A phenylalanine, with a tryptophan next to it along the same strand, marks the binding site on this ParE-like toxin domain-containing protein from Nitrospirillum amazonense. The binder is a 92-residue miniprotein. All structures here are models, and every gain, loss or neutral result is estimated by computation rather than measured.

Target sequence: MQSRATKGFWRLYRQLPRNIRKSAKRAYVMWKMDPQYAALHFKRLNTKEPMYSIRVGLHYRALGLFEGDTIYWFWIGTHADYDTLIR

Starting binder: SAEERRKRIIRQQFKKHMRNFLLKIARDPATFADPAFRGGQPRLRRVLERRAGRDPRAVADFVAAAVRGGRLEELVEEAAAEDEDDDEVEDA

Computed backbone of the complex, before any changes:
Amino acid sequence: MQSRATKGFWRLYRQLPRNIRKSAKRAYVMWKMDPQYAALHFKRLNTKEPMYSIRVGLHYRALGLFEGDTIYWFWIGTHADYDTLIR
Amino acid sequence: SAEERRKRIIRQQFKKHMRNFLLKIARDPATFADPAFRGGQPRLRRVLERRAGRDPRAVADFVAAAVRGGRLEELVEEAAAEDEDDDEVEDA
Repeated sequence: MQSRATKGFWRLYRQLPRNIRKSAKRAYVMWKMDPQYAALHFKRLNTKEPMYSIRVGLHYRALGLFEGDTIYWFWIGTHADYDTLIR
Repeated sequence: SAEERRKRIIRQQFKKHMRNFLLKIARDPATFADPAFRGGQPRLRRVLERRAGRDPRAVADFVAAAVRGGRLEELVEEAAAEDEDDDEVEDA
């Protein structure tokens, strides 16, 4: 499974606190090694389009759209924001 | 094209999030100032600050008025036009 990101994802990422940016890098490294690692909570959402979420630290989530063999990360933010996004 | 389809899907998801966030502000004015929501909607926040200033109460009043006046979708479209290239892929 390949990974790419949108300009919007990087804009959100750059606004994150430094410790959360570090957590995002750790999540990405672990995801590349083993997407099924339980602590990542990498899962398909119950949405029409094939969207996936991943845990970034305790209180953050990232979202990606799966297409072909690639996940396209397009959003990262707090769990509270995530809940309003997926509804 | 596959790229254009992907961009449309992502854009629609952002619009949904913006709409839900605006409705939440209208129901609960404290939402705009709540640190839990600070980083998730930079485009929408820029539009709201431009329209209503930085005072959270003024923002909440503006949003509530827009919702009552049927202008919710206009705000969403204005916000979605900010940084319209955000849906494009950027290699790290």

In the starting model, the binder's first helix lies across the target's Leu65, Phe74, Trp75 and Leu85. A binder loop meets the target's Thr78, Ala80 and Asp81, and the acidic tail runs past its Arg4, Lys7, Trp10 and Arg11. This binder is the first baseline. Each design makes one change to the baseline and replaces it only if it fares better.

D85E, in the tail, is predicted to destabilize the complex. The binder's Asp85 packs against the target's Lys7 and forms a salt bridge with it, whereas Glu85 only grazes Lys7 and Arg11. The charge is the same, so the extra methylene probably puts the carboxylate out of position.

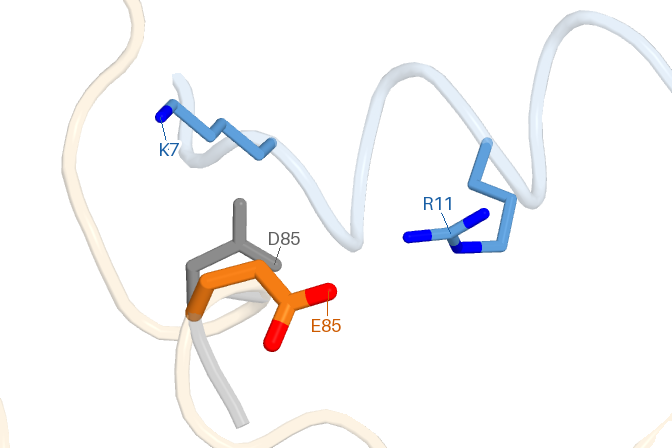
D85E beside the target's Lys7 and Arg11, with the old side chain gray, the new one orange and target residues blue. The close-ups each come from a single predicted structure, whose polar contacts are dashed; the text follows the consensus of the predictions, so the two can differ.

With N20Q, in the first helix, predicted affinity decreases. Like Asn20, Gln20 packs on the target's Thr84 and hydrogen-bonds to its backbone. The losses come elsewhere: the binder's His17, Ala36 and Phe37 give up contacts with the target's Asp81, Thr78 and Ala80, respectively. Fitting in a longer amide may shift the binder against this patch.

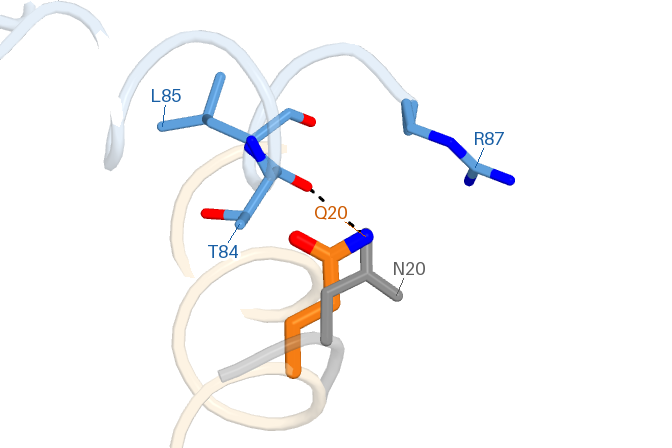
N20Q with the target's Thr84, Leu85 and Arg87.

The loop change G39K lowers predicted affinity. Gly39 lies at the fringe of the interface, near the target's Leu12 and Gln15, and Lys39 merely brushes Leu12. Meanwhile the binder's Ala36 and Phe37 lose their hold on Thr78 and Ala80. Glycine permits backbone angles that other residues resist, and the loop may rely on that freedom.

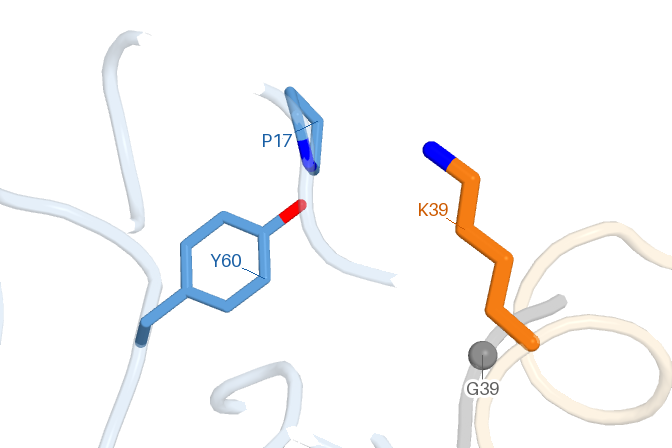
G39K with the target's Pro17 and Tyr60.

A36N, in the same loop, leaves predicted affinity about the same. Asn36 keeps the hydrogen bond that Ala36 makes to the target's Thr78. That bond comes from the binder's backbone, and the new amide adds no contact. Ala36 stays.

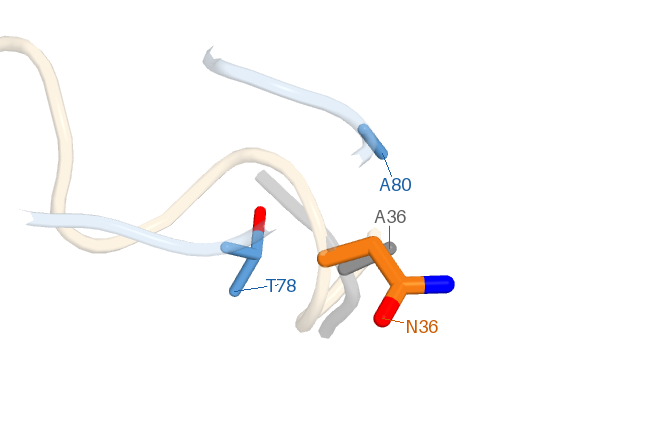
A36N with the target's Thr78 and Ala80.

I10A, in the first helix, is predicted to destabilize the complex severely. Ile10 packs on the ring of the target's Phe74, and with Ala10 the binder can no longer be placed with confidence. There are no new contacts to read, but trimming a branched hydrocarbon to a methyl group plausibly leaves a gap in the nonpolar center of the interface.

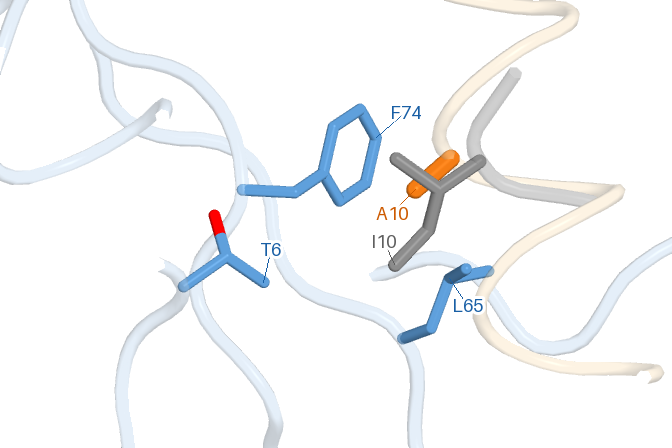
I10A with the target's Thr6, Leu65 and Phe74.

Predicted affinity decreases with A36S. Ser36 loses the backbone hydrogen bond to the target's Thr78, while the binder's Phe37 leaves Ala80 and its Gly40 no longer bonds to Asp81. Since asparagine is tolerated here, neither size nor polarity alone explains this. Serine may favor a different loop shape.

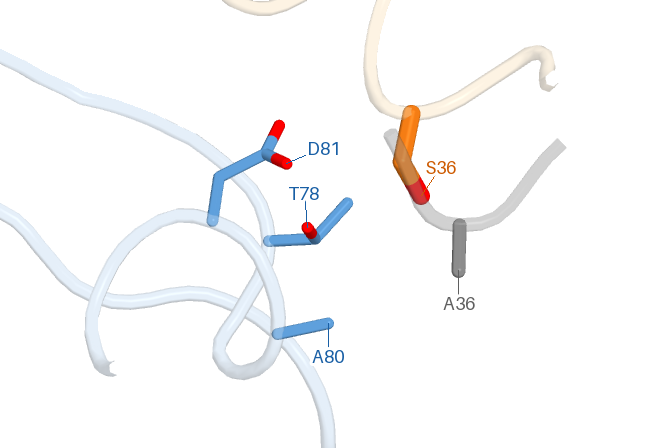
A36S with the target's Thr78, Ala80 and Asp81.

P42A, in the binder's third helix, has no clear effect on predicted affinity. Pro42 packs on the target's Leu12, whereas Ala42 makes only glancing contact with Leu12 and Gln15. This peripheral packing seems to contribute little. The baseline keeps its proline.

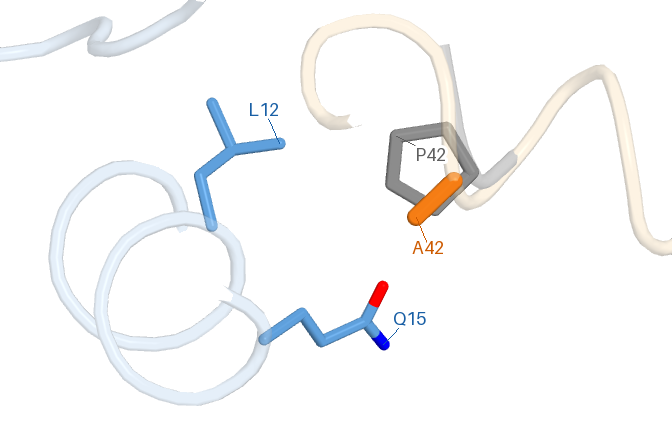
P42A with the target's Leu12 and Gln15.

The loop change G40L is predicted to destabilize the complex. The backbone of Gly40 hydrogen-bonds to the target's Trp75 and Asp81. Leu40 packs on Asp81 but loses those bonds, and the binder's His17 comes away from Trp75. Having no side chain probably lets glycine bring the main chain close enough, and a hydrocarbon against a carboxylate is a poor substitute.

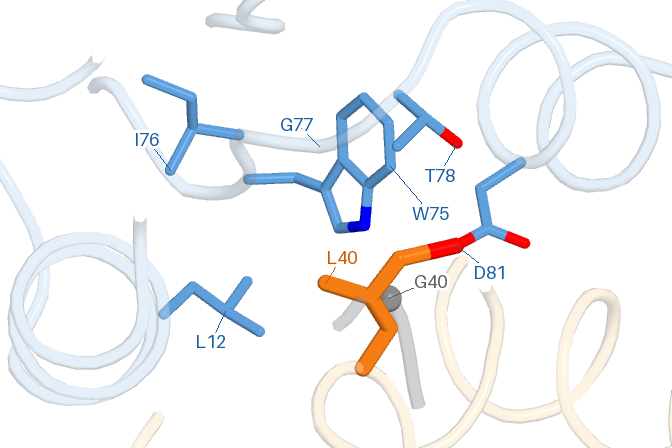
G40L with the target's Leu12, Trp75, Thr78 and Asp81.

For N20E, predicted affinity falls. Glu20 still packs on the target's Thr84, but a carboxylate cannot donate a hydrogen bond to a backbone carbonyl, and the bond made by Asn20 disappears. The binder's Ala36 and Phe37 also lose their contacts. Glutamine keeps the bond and still fares worse, so the added length common to both replacements may be the problem.

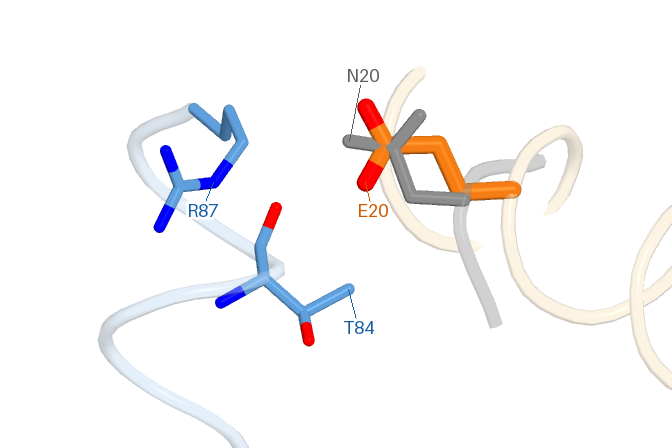
N20E with the target's Thr84 and Arg87.

F14L, in the first helix, is predicted to stabilize the complex. Leu14 packs on the target's Phe74 and Trp75, just as Phe14 does, while the binder's Asp85 loses its salt bridge to Lys7. These contacts do not explain the gain, though a smaller, more flexible side chain may fit the aromatic surface more easily. F14L enters the baseline.

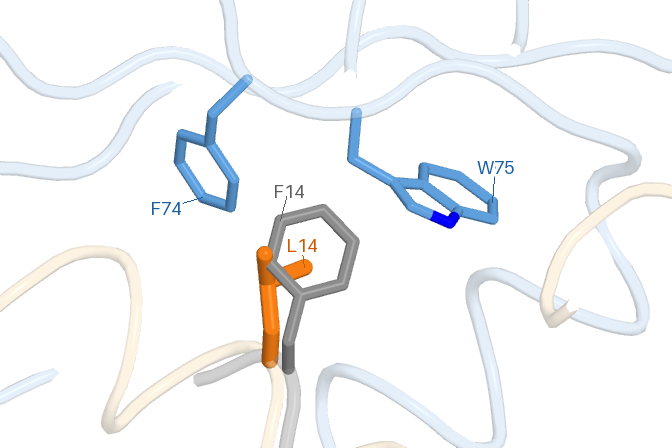
F14L with the target's Phe74 and Trp75.

On this baseline, Q13R sharply decreases predicted affinity. Arg13 retains the packing of Gln13 on the target's Met51, Phe74 and Leu85, keeps the hydrogen bond to the Leu85 backbone, and adds a salt bridge to Glu49. Farther along the helix, however, the binder's Phe21 moves onto Asp81, and His17 loses its hydrogen bond to Asp81 and its packing on Thr84. The binder's Ala36 also lets go of Thr78. The new ion pair may come at the price of a poorly seated helix.

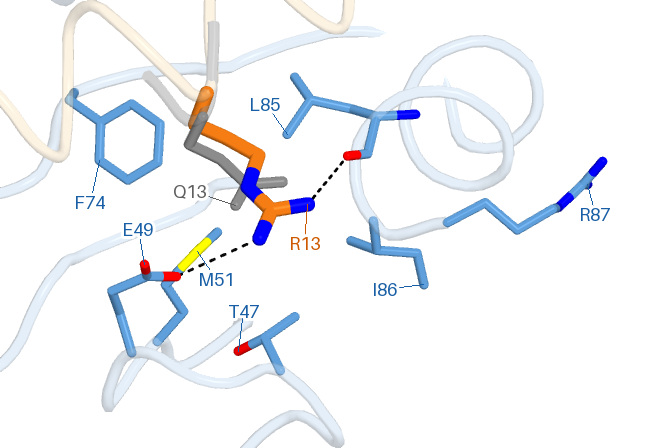
Q13R with the target's Glu49, Met51, Phe74, Leu85 and Arg87.

R6E, early in the first helix, is predicted to destabilize the complex greatly. Arg6 packs on the target's Glu67 and Tyr72 and forms a salt bridge with Glu67. The Glu6 design yields no reliable binding arrangement. Reversing the charge would turn attraction into repulsion, and the shorter side chain would probably lose packing too.

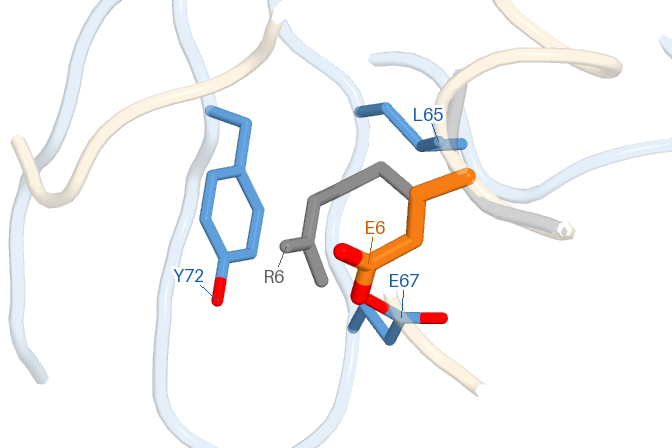
R6E, laid onto the earlier design's pose, with the target's Leu65, Glu67 and Tyr72.

With F21L, in the same helix, predicted affinity increases. Phe21 has no consistent contact with the target, whereas Leu21 packs on its Thr84. The binder's Glu90 regains a backbone hydrogen bond to Trp10, although His17 loses some contact with Asp81 and Thr84. Leucine may suit this edge by staying nonpolar with less bulk. The baseline now carries F14L and F21L.

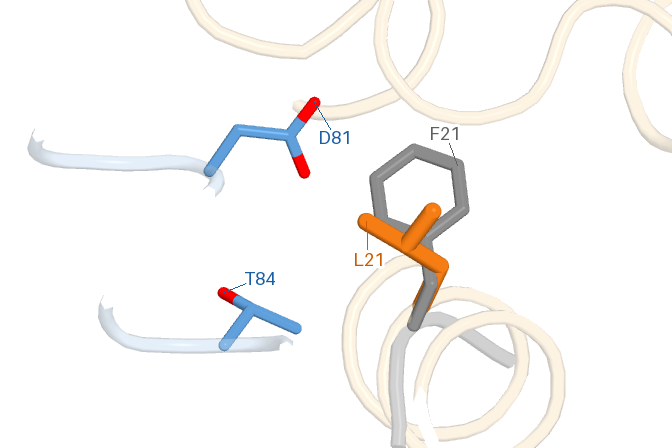
F21L with the target's Asp81 and Thr84.

Q13R, made again on the updated baseline, increases predicted affinity. Arg13 preserves the contacts of Gln13 with the target's Met51, Phe74 and Leu85, and this time hydrogen-bonds to the backbone of Arg87 instead of pairing with Glu49. The binder's His17 recovers its bond to Thr84, and Asp85 pairs with the target's Arg11, while Leu14, Asn20 and Leu21 shed some packing.

The two Q13R designs differ only at binder position 21, two helical turns away. Leucine there may let the helix settle in a way that suits arginine, where phenylalanine does not. Q13R joins the baseline.

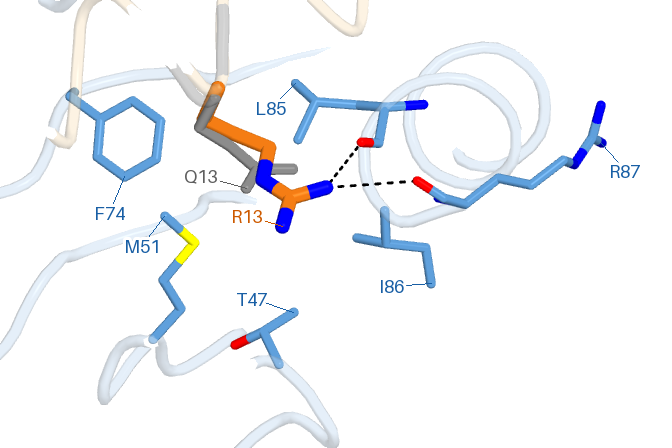
Q13R with the target's Met51, Phe74, Leu85 and Arg87.

L21N brings a large decrease in predicted affinity. By now Leu21 only skims the target's Asp81 and Thr84, and Asn21 does the same, yet the binder's Ala36 and Phe37 lose their contacts with Thr78, Ala80 and Asp81. The effect looks indirect. Leucine may support the helix and the nearby loop, which a polar residue with low helix propensity would do poorly.

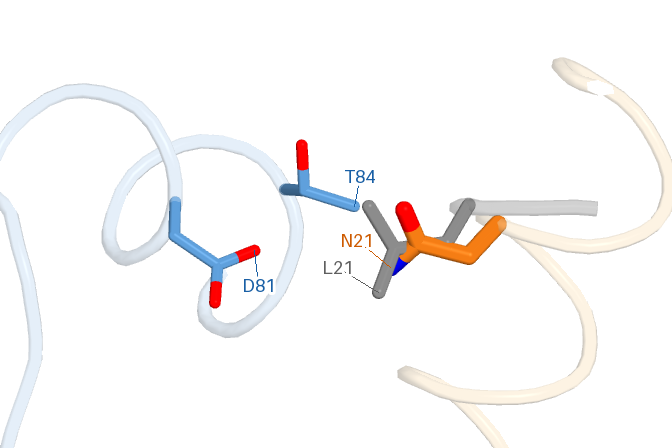
L21N with the target's Asp81 and Thr84.

E90H, near the end of the tail, is roughly neutral for predicted affinity. Like Glu90, His90 packs on the target's Lys7 and Trp10 and uses its backbone to hydrogen-bond to Ala5 and Trp10. None of this needs a negative charge, which likely explains the tolerance. Glu90 is retained.

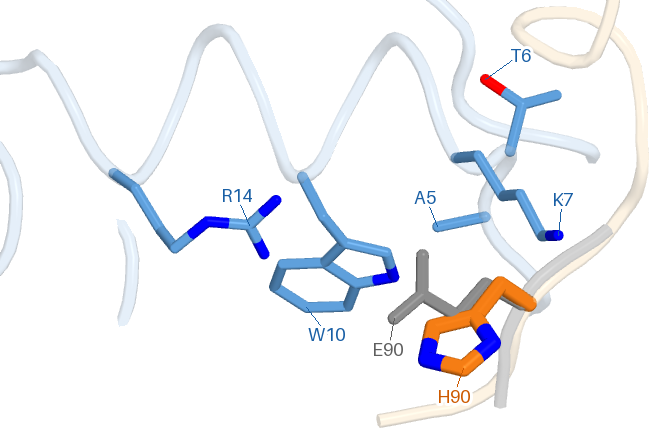
E90H with the target's Ala5, Lys7 and Trp10.

The loop change F37Q is predicted to destabilize the complex. The ring of Phe37 covers the target's Ala80 and Asp81, while Gln37 hardly reaches them. The binder's His17 loses its hydrogen bonds to Asp81 and Thr84, and Arg13 loses its bond to Arg87. A flexible polar side chain apparently cannot replace the broad, flat surface of the ring.

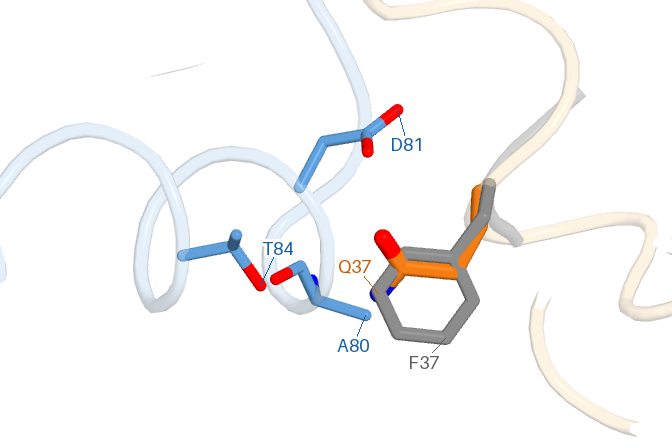
F37Q with the target's Ala80, Asp81 and Thr84.

The best design overall carries Q13R, F14L and F21L, all in the first helix. Its predicted affinity is far higher than that of the starting binder, and its interface is modelled with confidence.

Final binder: SAEERRKRIIRQRLKKHMRNLLLKIARDPATFADPAFRGGQPRLRRVLERRAGRDPRAVADFVAAAVRGGRLEELVEEAAAEDEDDDEVEDA

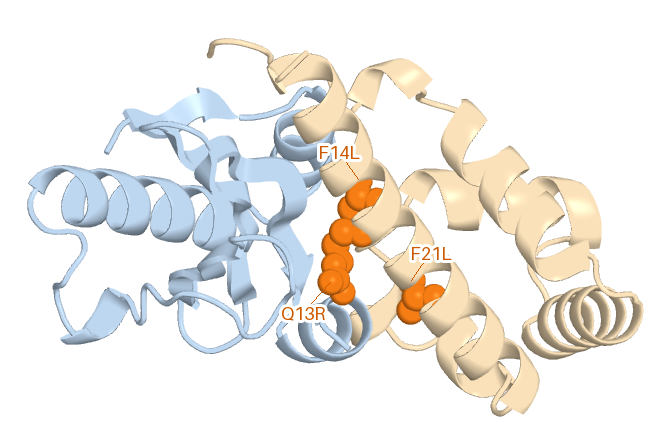
The whole final complex, with the target pale blue, the binder pale orange and the side chains that differ from the start as orange spheres.

For this target, the predictions favor a helix that presents a positive charge to Glu67 and nonpolar side chains to Phe74. On the binder, that means arginine at position 6, a substantial hydrophobe such as isoleucine at 10, and leucine over phenylalanine at 14. Leucine is also preferred at 21, and arginine at 13 is favored only in its company. The binder's His17 and the short amide of Asn20 supply hydrogen bonds around the target's Asp81 and Thr84.

In the binder's loop, the predictions favor an aromatic ring at 37, glycines at 39 and 40, and alanine or asparagine at 36. The tail meets the target's Lys7 and Arg11 with acidic side chains, with aspartate preferred to glutamate at 85, while positions 42 and 90 tolerate the substitutions tried. The changes to avoid are a reversed charge at 6, a small residue at 10, a longer side chain at 20, a polar one at 21 or 37, and anything that pulls the loop off the target's Thr78, Ala80 and Asp81.